# Design review: a minibinder for a clostridial ribosomal-protein-alanine N-acetyltransferase

Target sequence: MITERLEINRVTPNDKEDYFINISNDKKVLETFICNYAESLEEFDFKPYLEMENLFAIRIKGTRKLIGIILYFDNNGESCEIGYGIGSAYWNKGYATEAVAAFIEYCFSDLNLKKVYASYFTGNDSSKRVMEKCGMKYDHFVEKELEYLGEERDLTYYVIER

Starting binder sequence: MTDRERIRLLFKTLRVYLGLLYTKYADLPEEEGINKIEEDLIQMVESYGIEITPEHREYIREIAIKAFKAIRDPKAYIEFLEELSQ

Predicted starting complex, target first:
């Protein structure tokens, strides 16, 4: 997938350090994006991420720099849910909206799905704005949906249908 | 909230982690794959400072069995997601 400023494609072995810096070791990203924390690059077990067919790198076009990731899960042939994380150094530049819009189209056109869901920890206004800008609509709210980083999290779900 | 309920809520995050479990363990023999997932789940619970009782271990193993089936079979995957949503 290619956008105005981004390339979105499979993670490669050369992405290990960028992935570590922008996702697995970025504590701000971990607060709102469910993923495993890695304390150091040596500790970071990257091989399993390379093998995930549902996981994509978000890259700044022309640089090959991984600034984030985007993935789908819960694919049942009709719908999926998507998740994304952008390294905190790259926030507030419209990258999330640009990546999510392109990935929703991938889910419809390449995965042949009819619905795409996304969720966020309730209160995350930035994620709400991203979903709204992508044409997604409020679907439902779940109180105490899960526990993450020692806290009970309420989740708000948005959906887009084609 | 009880430690048992905390473990249940913690395990709801597994819907996000199933892809990672697949890449790590799906090619293992059934017993070995289940044991590896169980070890990962025990570490997750212990990282929250929860003391694991025999009842907790039984539940953790039950979830590990279901998770292993879920990473290898699409029908089991959907059933596991439905169970986690309870």

## The site

The target is a ribosomal-protein-alanine N-acetyltransferase from Clostridia, or possibly one domain of it, and the binder has 86 residues. Nothing here is measured: all structures and binding effects are computational predictions.

Binder helix 1 lies across a largely nonpolar surface formed by target I34, C35, P48, Y49, M52, F73 and L146. Acidic target residues border it, including D74, E81, E145, E147 and E152. Binder helix 2 meets the target stretch from E147 to G150, while helix 4 reaches the loop carrying target D74 and N76.

Each design is compared with its parent, the best design up to that point, which is initially the starting sequence.

## Helix 1 and its flanking contacts

The first design is T23K+Y48L. Binder T23, in helix 1, touches target P48, E51 and M52 and hydrogen-bonds to the P48 backbone. Binder Y48, in helix 2, lies against target E147, L149 and G150 and hydrogen-bonds to the L149 backbone. Once both changes are made, the binder is predicted to hold the target more loosely. The model gives no reliable pose. Lysine may crowd the site and leucine cannot make the tyrosine's hydrogen bond, so either could be responsible.

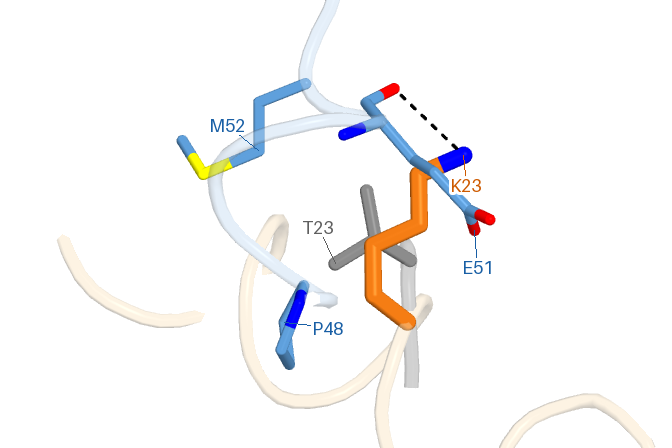
T23K beside target P48, E51 and M52, with the old side chain in gray, the new one in orange and target residues in blue. In every panel, a dashed line is a polar contact in that particular model; some don't hold up in repeat predictions, and the text doesn't count them.

V16E+K24E alters helix 1, where binder V16 rests on target F73 and binder K24 on target P48. If we introduce this pair, we see much looser predicted binding. The binder's placement is uncertain, but glutamate would be costly to bury against a phenyl ring, and both changes make the binder more negative near an acidic site.

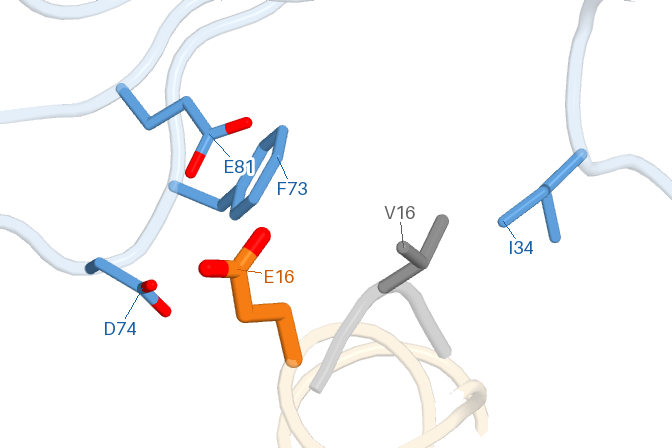
V16E, laid onto the parent's pose, with target I34, F73, D74 and E81.

R15Y+Y48W replaces the helix 2 tyrosine along with binder R15, which forms salt bridges from helix 1 to target D74 and E81. With these changes in place, predicted binding falls. No dependable pose emerges. Tyrosine cannot supply arginine's charge, and tryptophan is unlikely to reproduce the hydrogen bond to the target backbone, though the two effects are not separated.

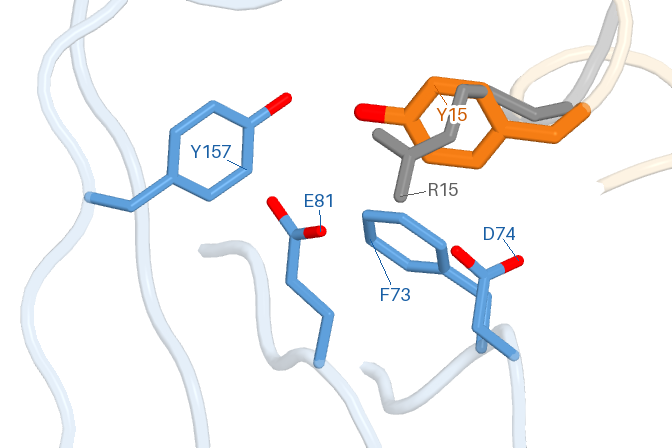
R15Y, laid onto the parent's pose, with target F73, D74, E81 and Y157.

K12F changes a helix 1 lysine that forms a salt bridge with target E145 and hydrogen-bonds to its backbone. Once phenylalanine takes its place, the binder is expected to bind far more loosely. The new contacts cannot be assigned, but a phenyl ring can make neither polar interaction, which probably explains the cost of this single change.

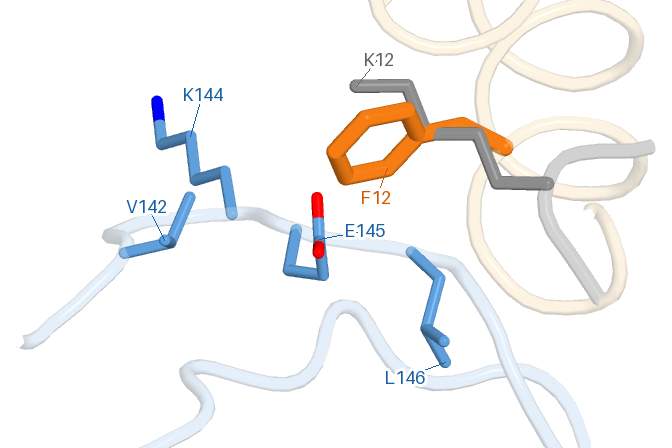
K12F, laid onto the parent's pose, with target V142, K144, E145 and L146.

Y48T+L81H involves both flanking helices: binder Y48 beside target L149 and G150, and binder L81, in helix 4, against target D74. If we make both changes, the prediction is looser binding, with no trustworthy pose. Threonine is probably too short to reach as tyrosine does, although the histidine may also contribute.

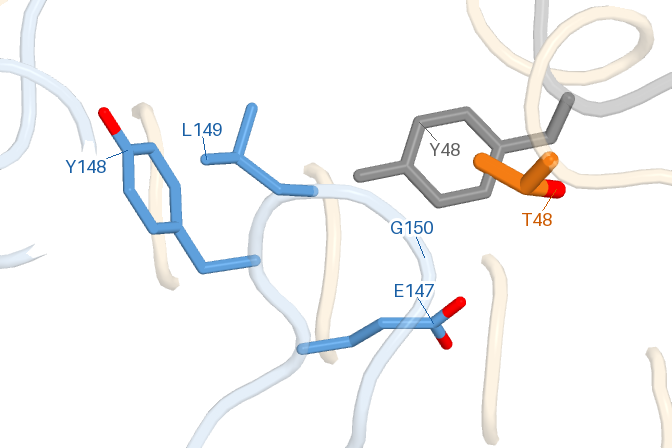
Y48T with target E147, Y148, L149 and G150.

L20E changes the helix 1 leucine that nestles among target P48, Y49 and M52. With L20E in place, modelled binding falls. The pose is uncertain, but a likely reason is that a carboxylate must shed water to enter this nonpolar patch and gains little in return.

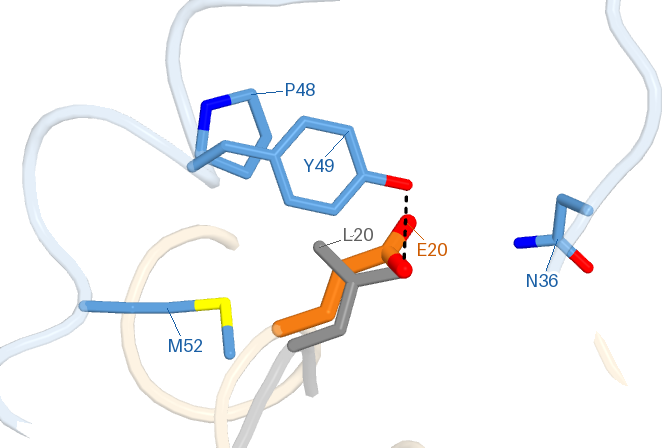
L20E with target N36, P48, Y49 and M52.

## The target's D74 loop and nonpolar patch

L81F changes only the binder leucine that touches target D74. Once it is made, the binder is predicted to bind more loosely. There is no reliable pose to explain this, though a large, rigid ring may fit poorly against the loop.

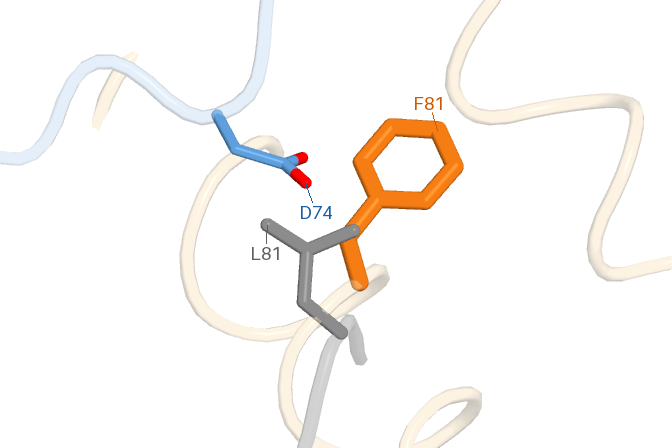
L81F with target D74.

R15K+L81R changes that same leucine and the binder arginine that bridges to target D74 and E81. If we introduce the pair, predicted binding holds about steady, and the parent is retained. Binder K15 now pairs with target E145 and hydrogen-bonds to Y157, while binder R81 lies against target D74 and forms a salt bridge with it. The new interactions may roughly offset those lost.

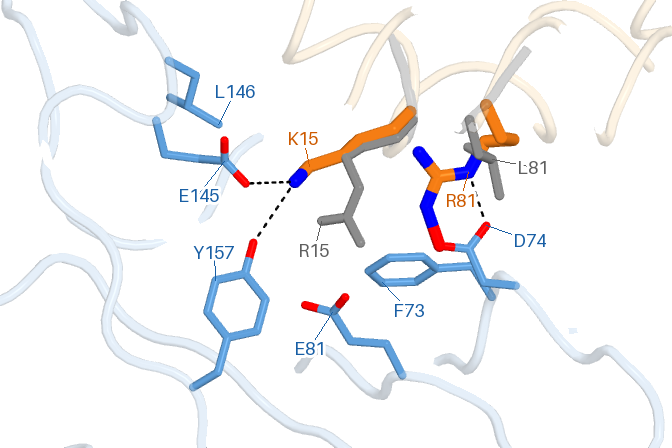
R15K+L81R with target F73, D74, E81, E145, L146 and Y157.

V16A+L20I alters the binder valine on target F73 and the binder leucine on target P48, Y49 and M52. With both changes in place, computed binding falls, and the binder cannot be placed with confidence. Alanine may leave a gap, and isoleucine's branching may suit the patch or the helix less well. Nonpolar character alone appears insufficient for this pair.

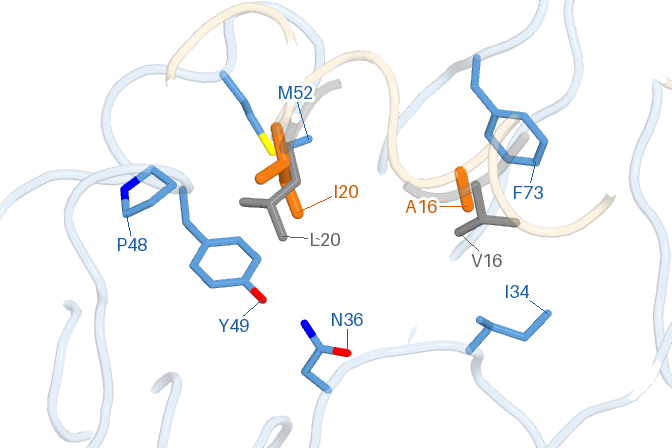
V16A+L20I with target I34, N36, P48, Y49, M52 and F73.

## The rim of the interface

M1K+T23A is again built on the starting sequence. Binder M1, in the N-terminal loop, touches target E152, and binder T23 hydrogen-bonds to the backbone of target P48. Once these changes are made, the binder is predicted to bind far more tightly, and this design becomes the parent. K1 keeps the contact and forms salt bridges with target E147 and E152. A23 loses the hydrogen bond but still fits against target P48, E51 and M52. Better charge pairing and a small, helix-favoring alanine are both plausible causes, and neither is tested alone.

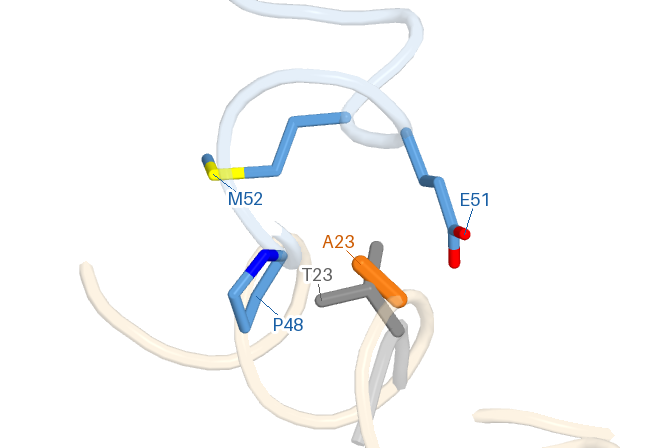
T23A with target P48, E51 and M52.

In L10I+L81V, the helix 1 leucine being replaced only grazes target E147, while the helix 4 leucine touches target D74. If we introduce both changes, we see much tighter predicted binding, and both are carried forward. Binder I10 settles against target E147, binder V81 keeps contact with target D74, and binder R15 gains contact with target F73. A shorter side chain at 81 may let the helices seat better, but the gain belongs to the pair.

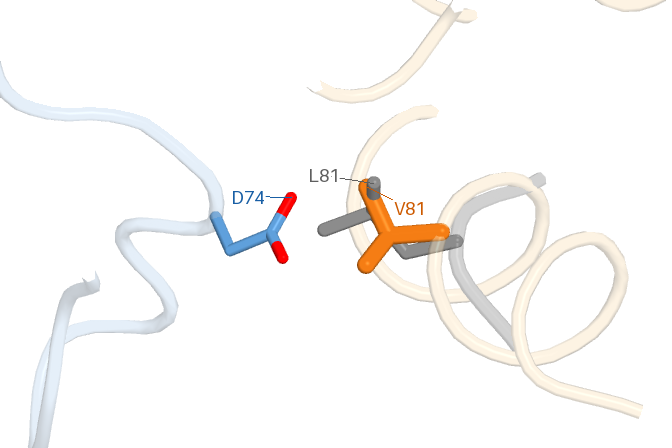
L81V with target D74.

Y22K replaces a helix 1 tyrosine that just brushes target E53. With Y22K in place, predicted binding rises, making this the new parent. K22 has no consistent target contact, so direct interactions do not explain the gain. Longer-range attraction to the acidic surface is one possibility.

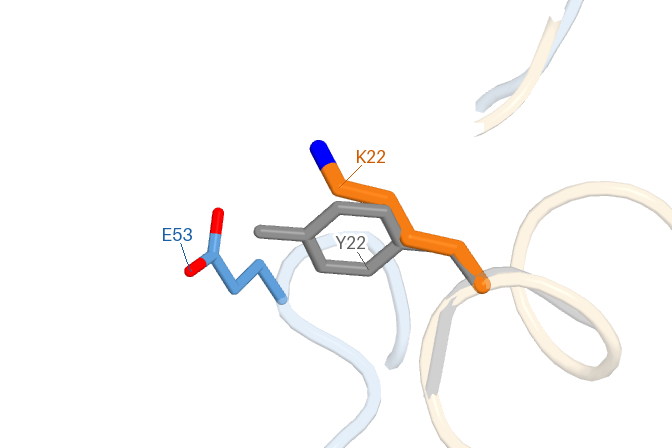
Y22K with target E53.

## Contacts at target C35, E147 and D74

Y17H+E83K alters helices 1 and 4. In the parent, binder Y17 lies against target I34 and C35 and hydrogen-bonds to the C35 backbone, while binder E83 has no lasting contact. Once both are changed, the binder is expected to bind more loosely, so the parent stays. H17 keeps the packing but lacks the hydrogen bond, and K83 remains unengaged. Binder I78 and V81 lose contact with target N76 and D74, respectively. Binder Y77 shifts its hydrogen bond from the backbone of target D74 to the side chain, and binder K12 gains contact with target L146. The missing bond at 17 or the disturbance of helix 4 could account for the loss.

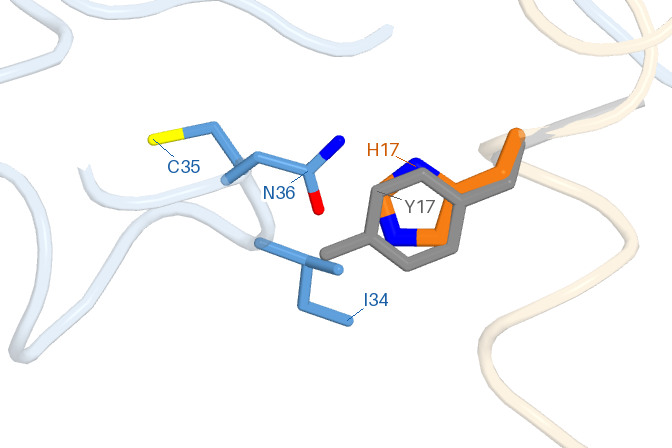
Y17H with target I34, C35 and N36.

I10S changes the binder isoleucine resting on target E147. If we introduce serine, modelled binding is about the same, and the parent is kept. S10 makes only glancing contact with E147. Binder R6 and L9 gain packing against that glutamate as binder Y48 loses it; L9 also leaves target E152, and binder K12 meets target L146. Neighbors may be compensating. The result hints that V81 matters more than I10 in their joint gain, although simply removing L10 could also have helped.

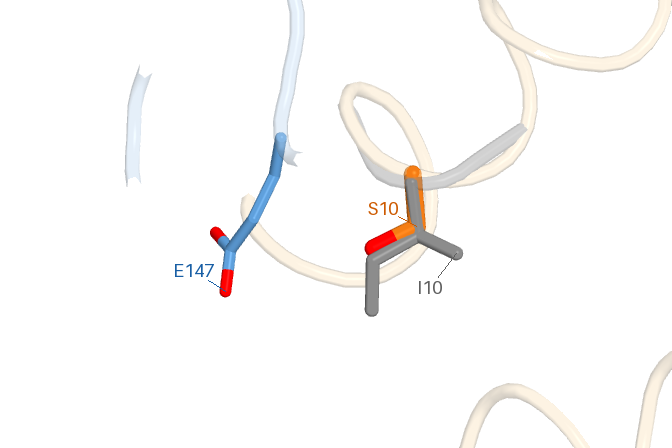
I10S with target E147.

Y77H changes a helix 4 tyrosine that lies against target D74 and hydrogen-bonds to its backbone. With Y77H in place, predicted binding falls, and the change is dropped. H77 bonds to the D74 side chain instead. Binder R15 loses its packing against D74, and binder Y17 loses its bond to the target C35 backbone. Histidine is probably too short to preserve the original geometry, with effects that spread across the interface.

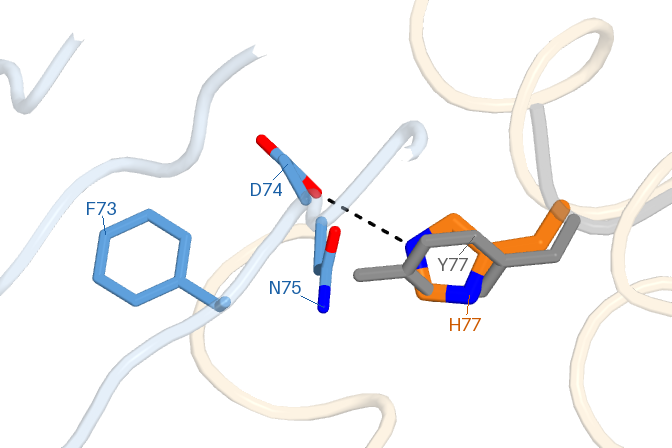
Y77H with target F73, D74 and N75.

## The interface as a whole

The best design carries M1K+L10I+Y22K+T23A+L81V. It is predicted to bind far more tightly than the starting sequence, with a confidently modelled interface.

Its sequence: KTDRERIRLIFKTLRVYLGLLKAKYADLPEEEGINKIEEDLIQMVESYGIEITPEHREYIREIAIKAFKAIRDPKAYIEFVEELSQ

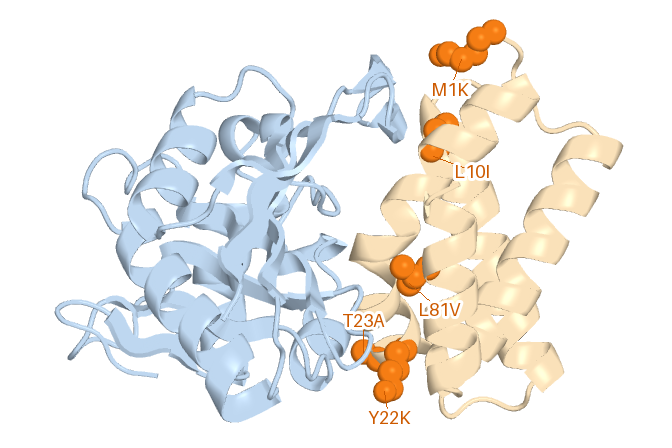
The whole final complex, with the target in pale blue, the binder in pale orange and side chains that differ from the start as orange spheres.

The predictions favor a helix 1 with a closely fitted nonpolar face. Binder T13, V16 and Y17 cover target I34, C35, F73 and L146, while binder L20 and a small A23 meet the patch around target P48 and M52. Positive side chains suit the acidic border: binder K12 with target E145 has the clearest support, accompanied by K1 with E152, R6 with E147, and R15 with D74 and E81. Binder L9 adds a backbone-to-backbone hydrogen bond with target E147, although L9, R6 and T13 are never varied.

The predictions also favor binder tyrosines at 17, 48 and 77, which reach the target backbone at C35, L149 and D74, though only Y77 is tested alone. Compact valine suits binder position 81, position 10 accepts isoleucine or serine, and lysine is preferred to tyrosine at 22. The models argue against acids on the nonpolar face and phenylalanine at 12 or 81. On the weaker evidence of paired changes, they also discourage alanine at 16, isoleucine at 20, lysine at 23 and loss of the positive charge at 15.